Designing a minibinder against LptA

An isoleucine near the end of an LptA strand sits where the binder's own strand and helix both meet the target. LptA, here from an unclassified Xanthomonadales bacterium, is a periplasmic protein that helps carry lipopolysaccharide to the outer membrane. Nothing here was tested at the bench: the structures and all changes in binding come from computation.

The target sequence is: MKALMIKRSVFTLGLLLVATGALALKSDRDQEILVAADRSSGTLDSTELFGNVQIDQGTLKIRAEHAKVDQADGETERVVFNGSPATLQQAMDEDKGLLSGEAKKIDYLVKDKKVILTGGVVINRPRGTIKGERIVYFLDTGFVDAGVPGGRVHMTIKPKPKTATAAPTTPPTPDPH

The starting binder is: NQNSPLPELSVDYPLPKDSGPNAKFILRLREGDKPPREYTFKSKKELFKFIEELEEEFEEEQQ

Folding the sequences together gives this model.
Amino acid sequence: MKALMIKRSVFTLGLLLVATGALALKSDRDQEILVAADRSSGTLDSTELFGNVQIDQGTLKIRAEHAKVDQADGETERVVFNGSPATLQQAMDEDKGLLSGEAKKIDYLVKDKKVILTGGVVINRPRGTIKGERIVYFLDTGFVDAGVPGGRVHMTIKPKPKTATAAPTTPPTPDPH
Amino acid sequence: NQNSPLPELSVDYPLPKDSGPNAKFILRLREGDKPPREYTFKSKKELFKFIEELEEEFEEEQQ
């Protein structure tokens, strides 16, 4: 039944990207949400995706076995991913490395720029690892709110590098002139 | 010497199930092989502020 379809057409929610007045908000919405899956079904307001689900928005990449996409007023409002595990990646700032994560469920609240990870959550960052039952990640600030009442969180923190980001330009010239 | 492992902080915190006025927010901190240290806070906000300070102040030494 589950044919290994020719894997992708980007199944277009593109009718949703009418860019009226978007020029003023390009920095907030400069990245399209690209969607691919083996199969889809649903209505204009709610689409379910099955098999090898891939959702990309710029450097944010989420992979799962299943997703549900909820829309309002022609815009994606929320995407809920389920997997064993579902995974997430995002490039952090220019060269600051990669954030990656895994969970049973990843809930992307698009307008809030917020991702909620639930179930066996692991977040990996260059500065360390965060593990918990539920972790909220804010895409625009990088803030992480980890833990639920009655749960526990484990983190590691690596030391901050002391490299000179504003490198002095000069090798010391030989003293003499 | 690059063969020496850099120390990491290990942070463990359980969250209280109930958030009454007597709730305690506990953080266990371990630095390398040193004995664990335990800190107590009155709120989640204070707990997270302490973690933020750990991240900001924990720097790689030059030597």

The binder has 63 residues, so every higher number below belongs to the target, including that isoleucine, I157. The binder's first strand pairs with the target backbone from G150 to I157, its helix lies against F143, D145, M155 and I157, and its tail follows P159 and K160. Each step is made from the best design so far and compared with it.

The first step, L15F in the binder's pairing strand, is predicted to weaken binding. Leucine rests against G147 and V148 and makes backbone hydrogen bonds to G150 and G151. Phenylalanine keeps all this and also reaches A146, so the contacts do not explain the loss. Leucine stays.

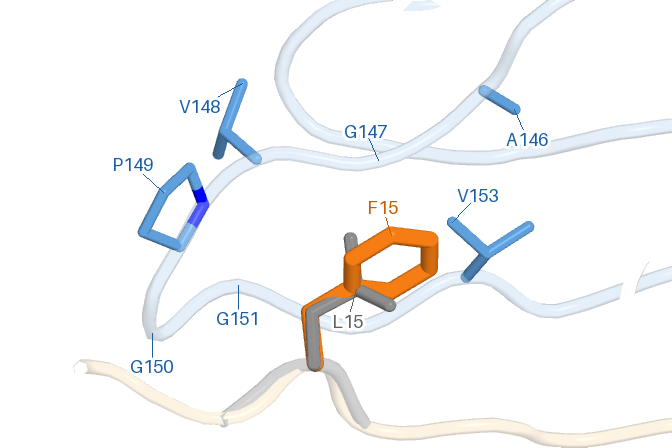
L15F near target A146, G147 and V148, with the old side chain gray, the new one orange and target residues blue. Only one of the repeated predictions is pictured each time, with dashes for its possible hydrogen bonds; some don't hold up in repeat predictions, and the text doesn't count them.

D12L, on the same strand, is expected to reduce affinity sharply. Aspartate lies against H154 and hydrogen-bonds to it, whereas leucine leans on R152 in a repositioned binder. A hydrocarbon side chain cannot replace that bond, which probably accounts for part of the cost.

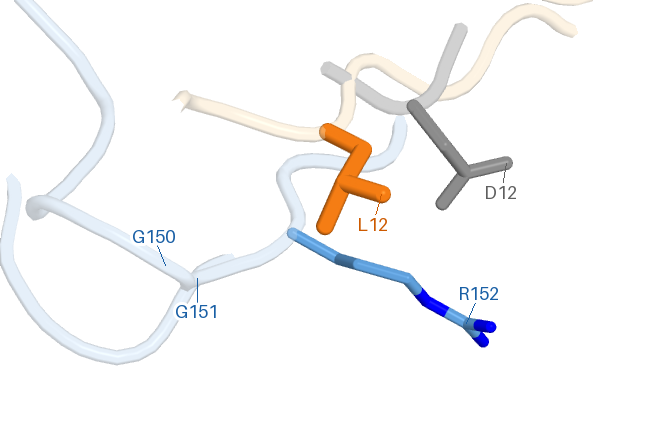
D12L near target G151 and R152, with the old binder overlaid on the new pose.

In the binder's tail, E60K is computed to be highly unfavorable. Glutamate contacts P159 and P161 and bonds to K160 backbone to backbone; with lysine, the binder cannot be placed reliably. A positive charge may be unwelcome so close to K160 and K162.

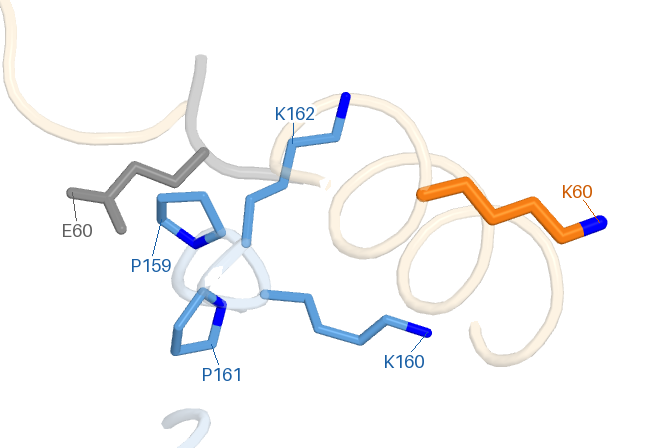
E60K overlaid on the earlier pose, beside target residues P159 to K162.

L9F is predicted to weaken binding greatly. Leucine, early in the pairing strand, meets I157 through both side-chain packing and a backbone hydrogen bond. The variant has no dependable bound structure, so crowding by the rigid ring is only a possible explanation.

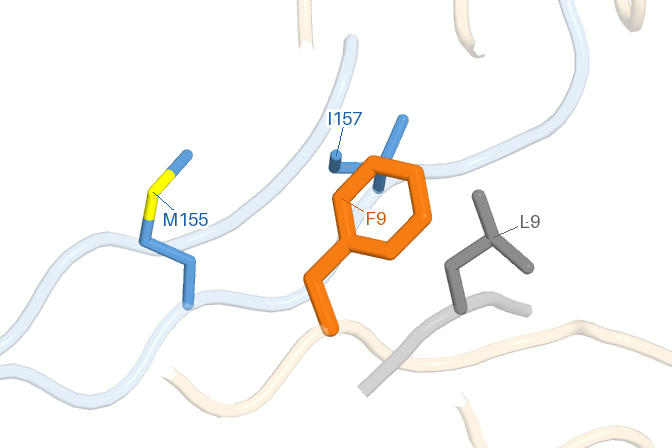
L9F overlaid on the earlier pose, near target M155 and I157.

Together, S10F and F58Y are expected to enhance affinity. In the strand, serine only grazes H154 and M155, while phenylalanine settles against T156. In the tail, tyrosine keeps the old ring's contacts with K158 and P159 and the backbone bond to K160, but leaves I157. Binder P14 also gains contact with R152. Covering T156 may help, though neither mutation can be credited alone. Both carry forward in the best design so far.

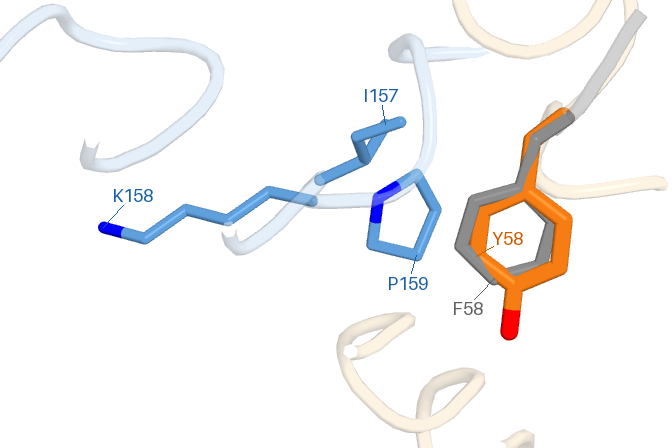
F58Y beside target I157, K158 and P159.

D12N is computed to be unfavorable. In the current design, aspartate forms a salt bridge with R152 as well as its hydrogen bond to H154; asparagine merely brushes G151 and R152. The binder moves, and P7 takes over the backbone bond to I157 from L9. Since both neutral replacements fare worse, the negative charge probably matters.

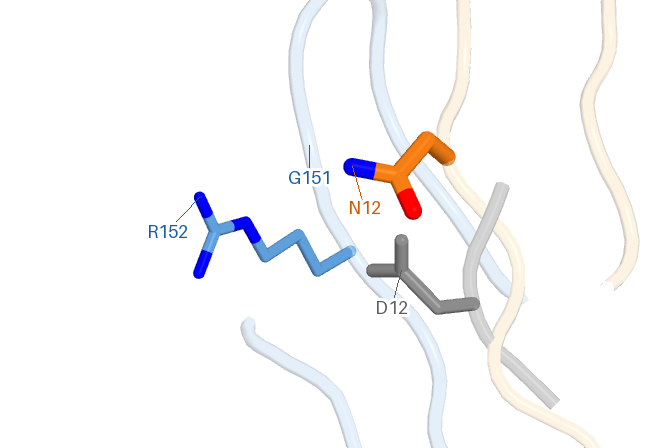
D12N near target G151 and R152, with the old binder overlaid on the new pose.

The pair L9Y and E59M is predicted to be very harmful. It replaces the leucine against I157 and a tail glutamate lying along K160 and K162, and no trustworthy pose results. Another ring at position 9 is suspect, given L9F, but removing an acid beside lysines could also contribute.

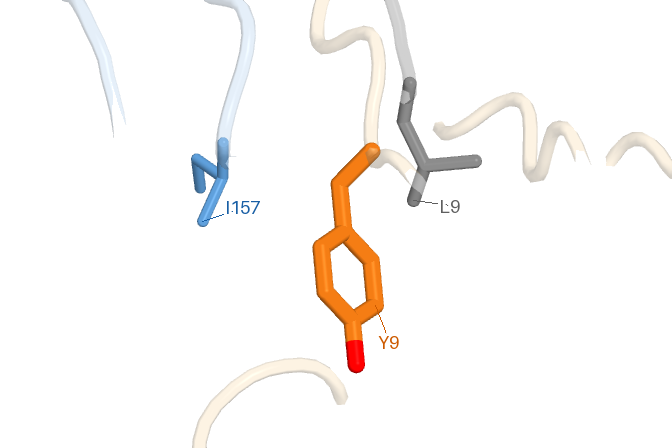
L9Y beside target I157.

E38F, in the binder's third strand, is expected to reduce affinity. Neither side chain makes lasting contact with the target, yet the binder shifts: L6 moves from P159 to T156, E8 leaves K158, and P7 replaces L9 in bonding to I157. The effect appears indirect, and local contacts do not explain it.

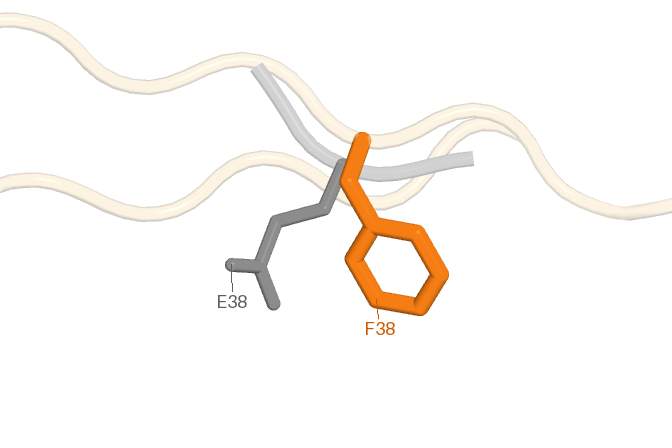
E38F, with no target residue close enough to be drawn.

On the helix, F48R is predicted to be harmful. Phenylalanine lies across F143 and D145. Arginine keeps only the F143 contact and forms no salt bridge with the aspartate, while the binder moves and L9 loses its backbone bond to I157. A flat aromatic face seems to suit this patch better than a flexible, charged chain.

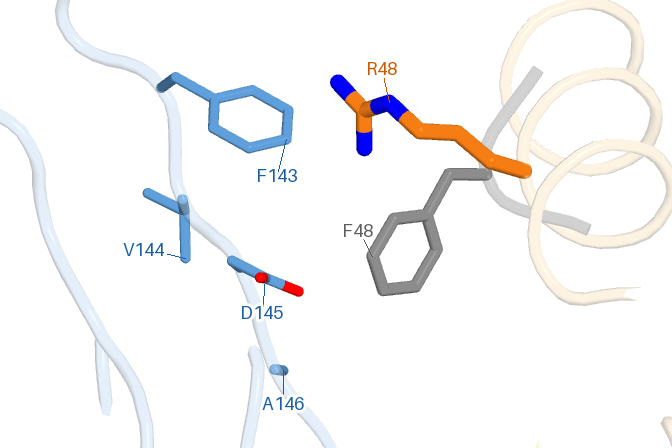
F48R beside target F143, V144, D145 and A146.

Farther along the helix, L54F is computed to be strongly unfavorable. Both residues touch I157, but contacts disappear elsewhere: L6 with P159, P14 with R152, and the backbone bond from L15 to G150. The larger ring may disturb how the helix and strand sit together on the target.

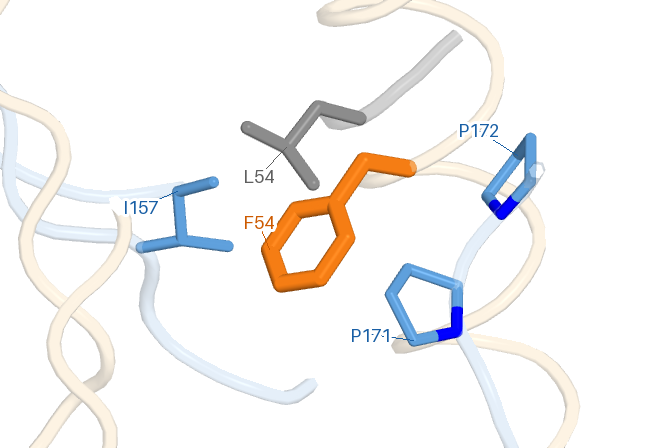
L54F near target I157, P171 and P172, with the old binder overlaid on the new pose.

Y58M is predicted to weaken binding. Methionine still touches K158 and P159 and adds I157, but the backbone bonds from positions 58 and 60 to K160 vanish, as does the salt bridge between E56 and K160. Both phenylalanine and tyrosine support those bonds, suggesting that a ring here holds the tail in place.

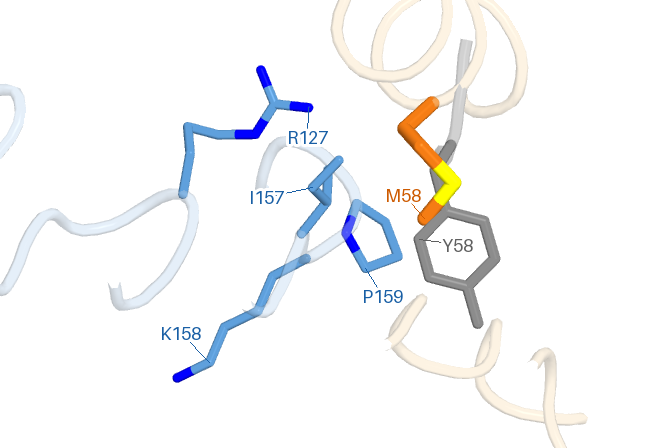
Y58M among target R127, I157, K158 and P159.

Combining P16Y with E56Y is expected to reduce affinity substantially. Proline, just past the pairing strand, makes a backbone bond to G150, and the helix glutamate forms a salt bridge with K160. The tyrosines keep neither, with Y16 only skimming P149 and Y56 skimming K160 and P172. The binder shifts, again putting P7 opposite I157. Either mutation, or both, could be responsible.

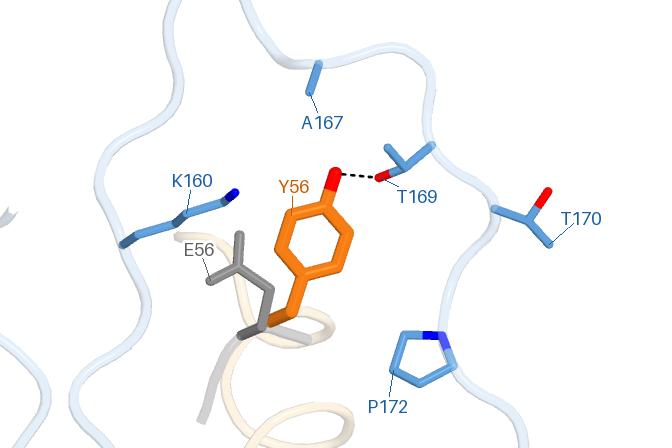
E56Y near target K160, T170 and P172, with the old binder overlaid on the new pose.

F48L is computed to be very unfavorable. Leucine loses the ring's hold on F143 and D145, and the strand pairing slips by two residues, so that L9 bonds to M155 and V11 to V153. Taken with F48R, this suggests that the broad ring helps position the whole binder, and that a hydrophobic side chain alone is not enough.

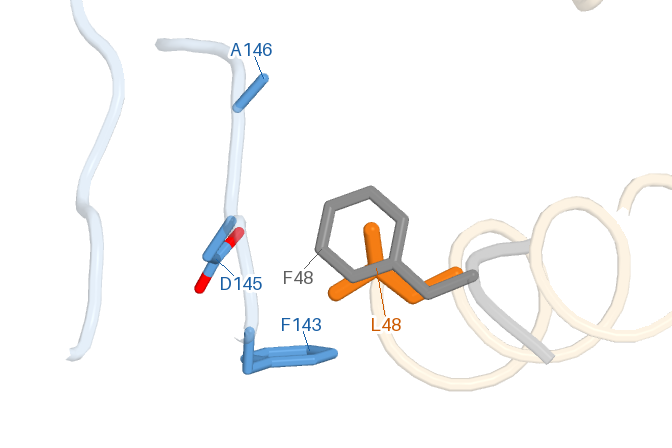
F48L near target F143, D145 and A146.

L9W is predicted to be severely harmful. With tryptophan replacing the leucine that packs and pairs with I157, the bound arrangement is uncertain. Every aromatic tried here gives this result, which points to limited room beside I157.

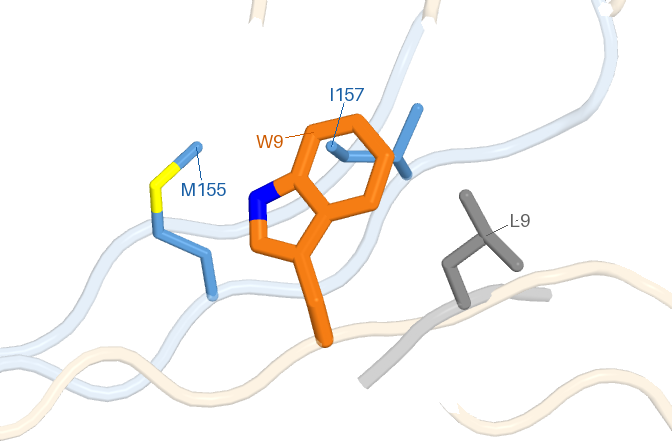
L9W overlaid on the earlier pose, near target M155 and I157.

F10L is predicted to be harmless, leaving binding about the same. Leucine covers T156 as phenylalanine does, so this strand position apparently accepts either hydrophobic shape. The best design so far keeps phenylalanine.

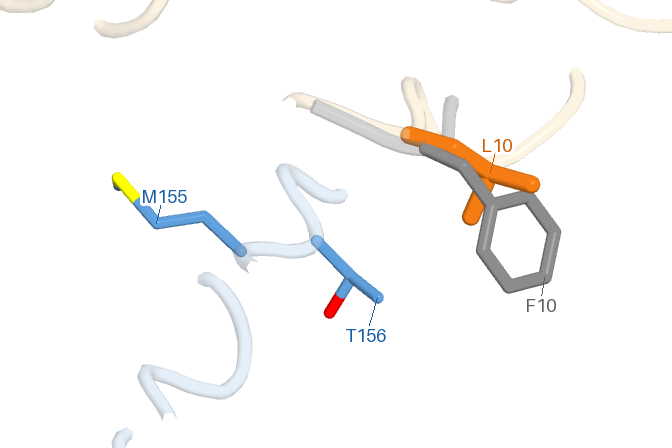
F10L beside target M155 and T156.

P14R, in the pairing strand, is predicted to strengthen binding. Arginine lies against R152 as proline did, now bringing like charges together. The salt bridge from D12 to R152 and the contact of K17 with G150 are lost, while binder R28 no longer sits near R152. These changes do not clearly explain the gain, though easing that repulsion or removing a proline from a strand may help. The mutation joins the best design so far.

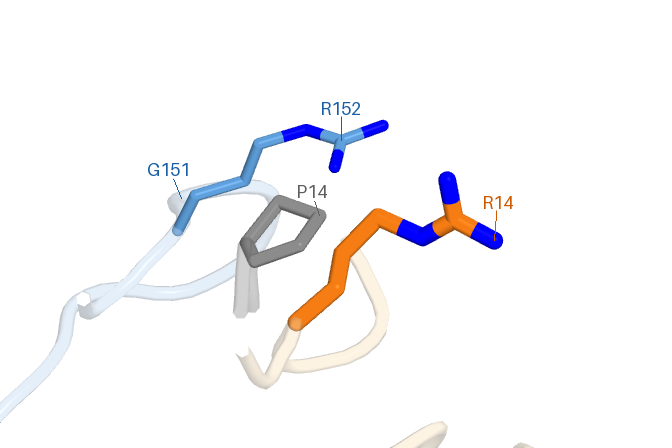
P14R beside target G151 and R152.

Q62N, near the tip of the tail, is expected to leave affinity essentially unchanged. Glutamine has no persistent partner in the current design, whereas asparagine touches K162 and hydrogen-bonds to the side chain and backbone of T163. Bonds between such exposed segments may be worth little, and glutamine stays.

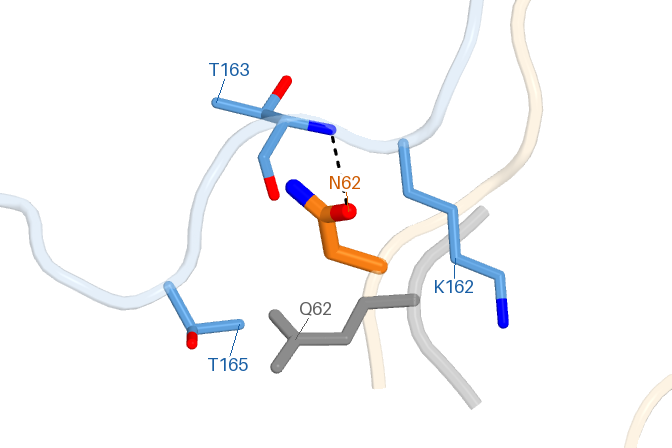
Q62N near target K162, T163 and T165.

The best design overall carries S10F, P14R and F58Y. It has a confidently modelled interface and is predicted to bind far more strongly than the start.

Its sequence is: NQNSPLPELFVDYRLPKDSGPNAKFILRLREGDKPPREYTFKSKKELFKFIEELEEEYEEEQQ

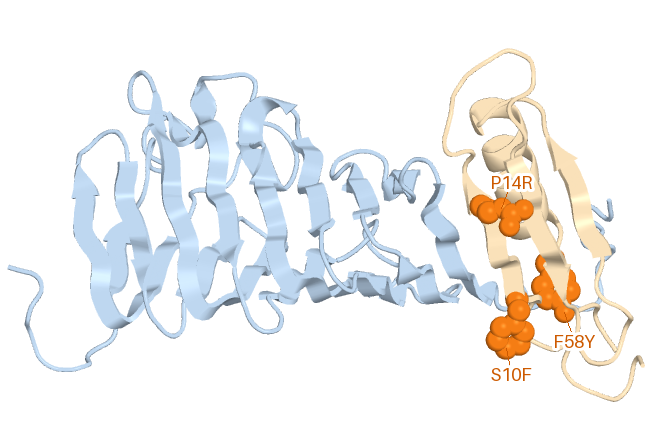
The final complex, with the target pale blue, the binder pale orange and side chains that differ from the start as orange spheres.

For this target, the predictions favor a binder strand held in register along G150 to I157, with L9 opposite I157, V11 opposite M155 and Y13 opposite V153. They prefer leucine to an aromatic at binder positions 9, 15 and 54. Position 10 takes phenylalanine or leucine over T156, position 12 does best with aspartate facing H154, and position 14 does better with arginine than proline, for reasons that remain unclear.

On the helix and tail, the predictions favor phenylalanine at 48 against F143 and D145, and an aromatic at 58 along K158 and P159. The best model also retains salt bridges from K44 to D145, E55 to R125 and E56 to K160, though none is tested alone, and keeps E60 beside the target's lysines. The changes to avoid are a positive charge at 60, a neutral replacement at 12, rings crowding I157 from 9 or 54, and loss of the ring at 48 or 58. Added contacts alone are a poor guide, and most of the modelled losses come with disturbed backbone pairing or an uncertain pose.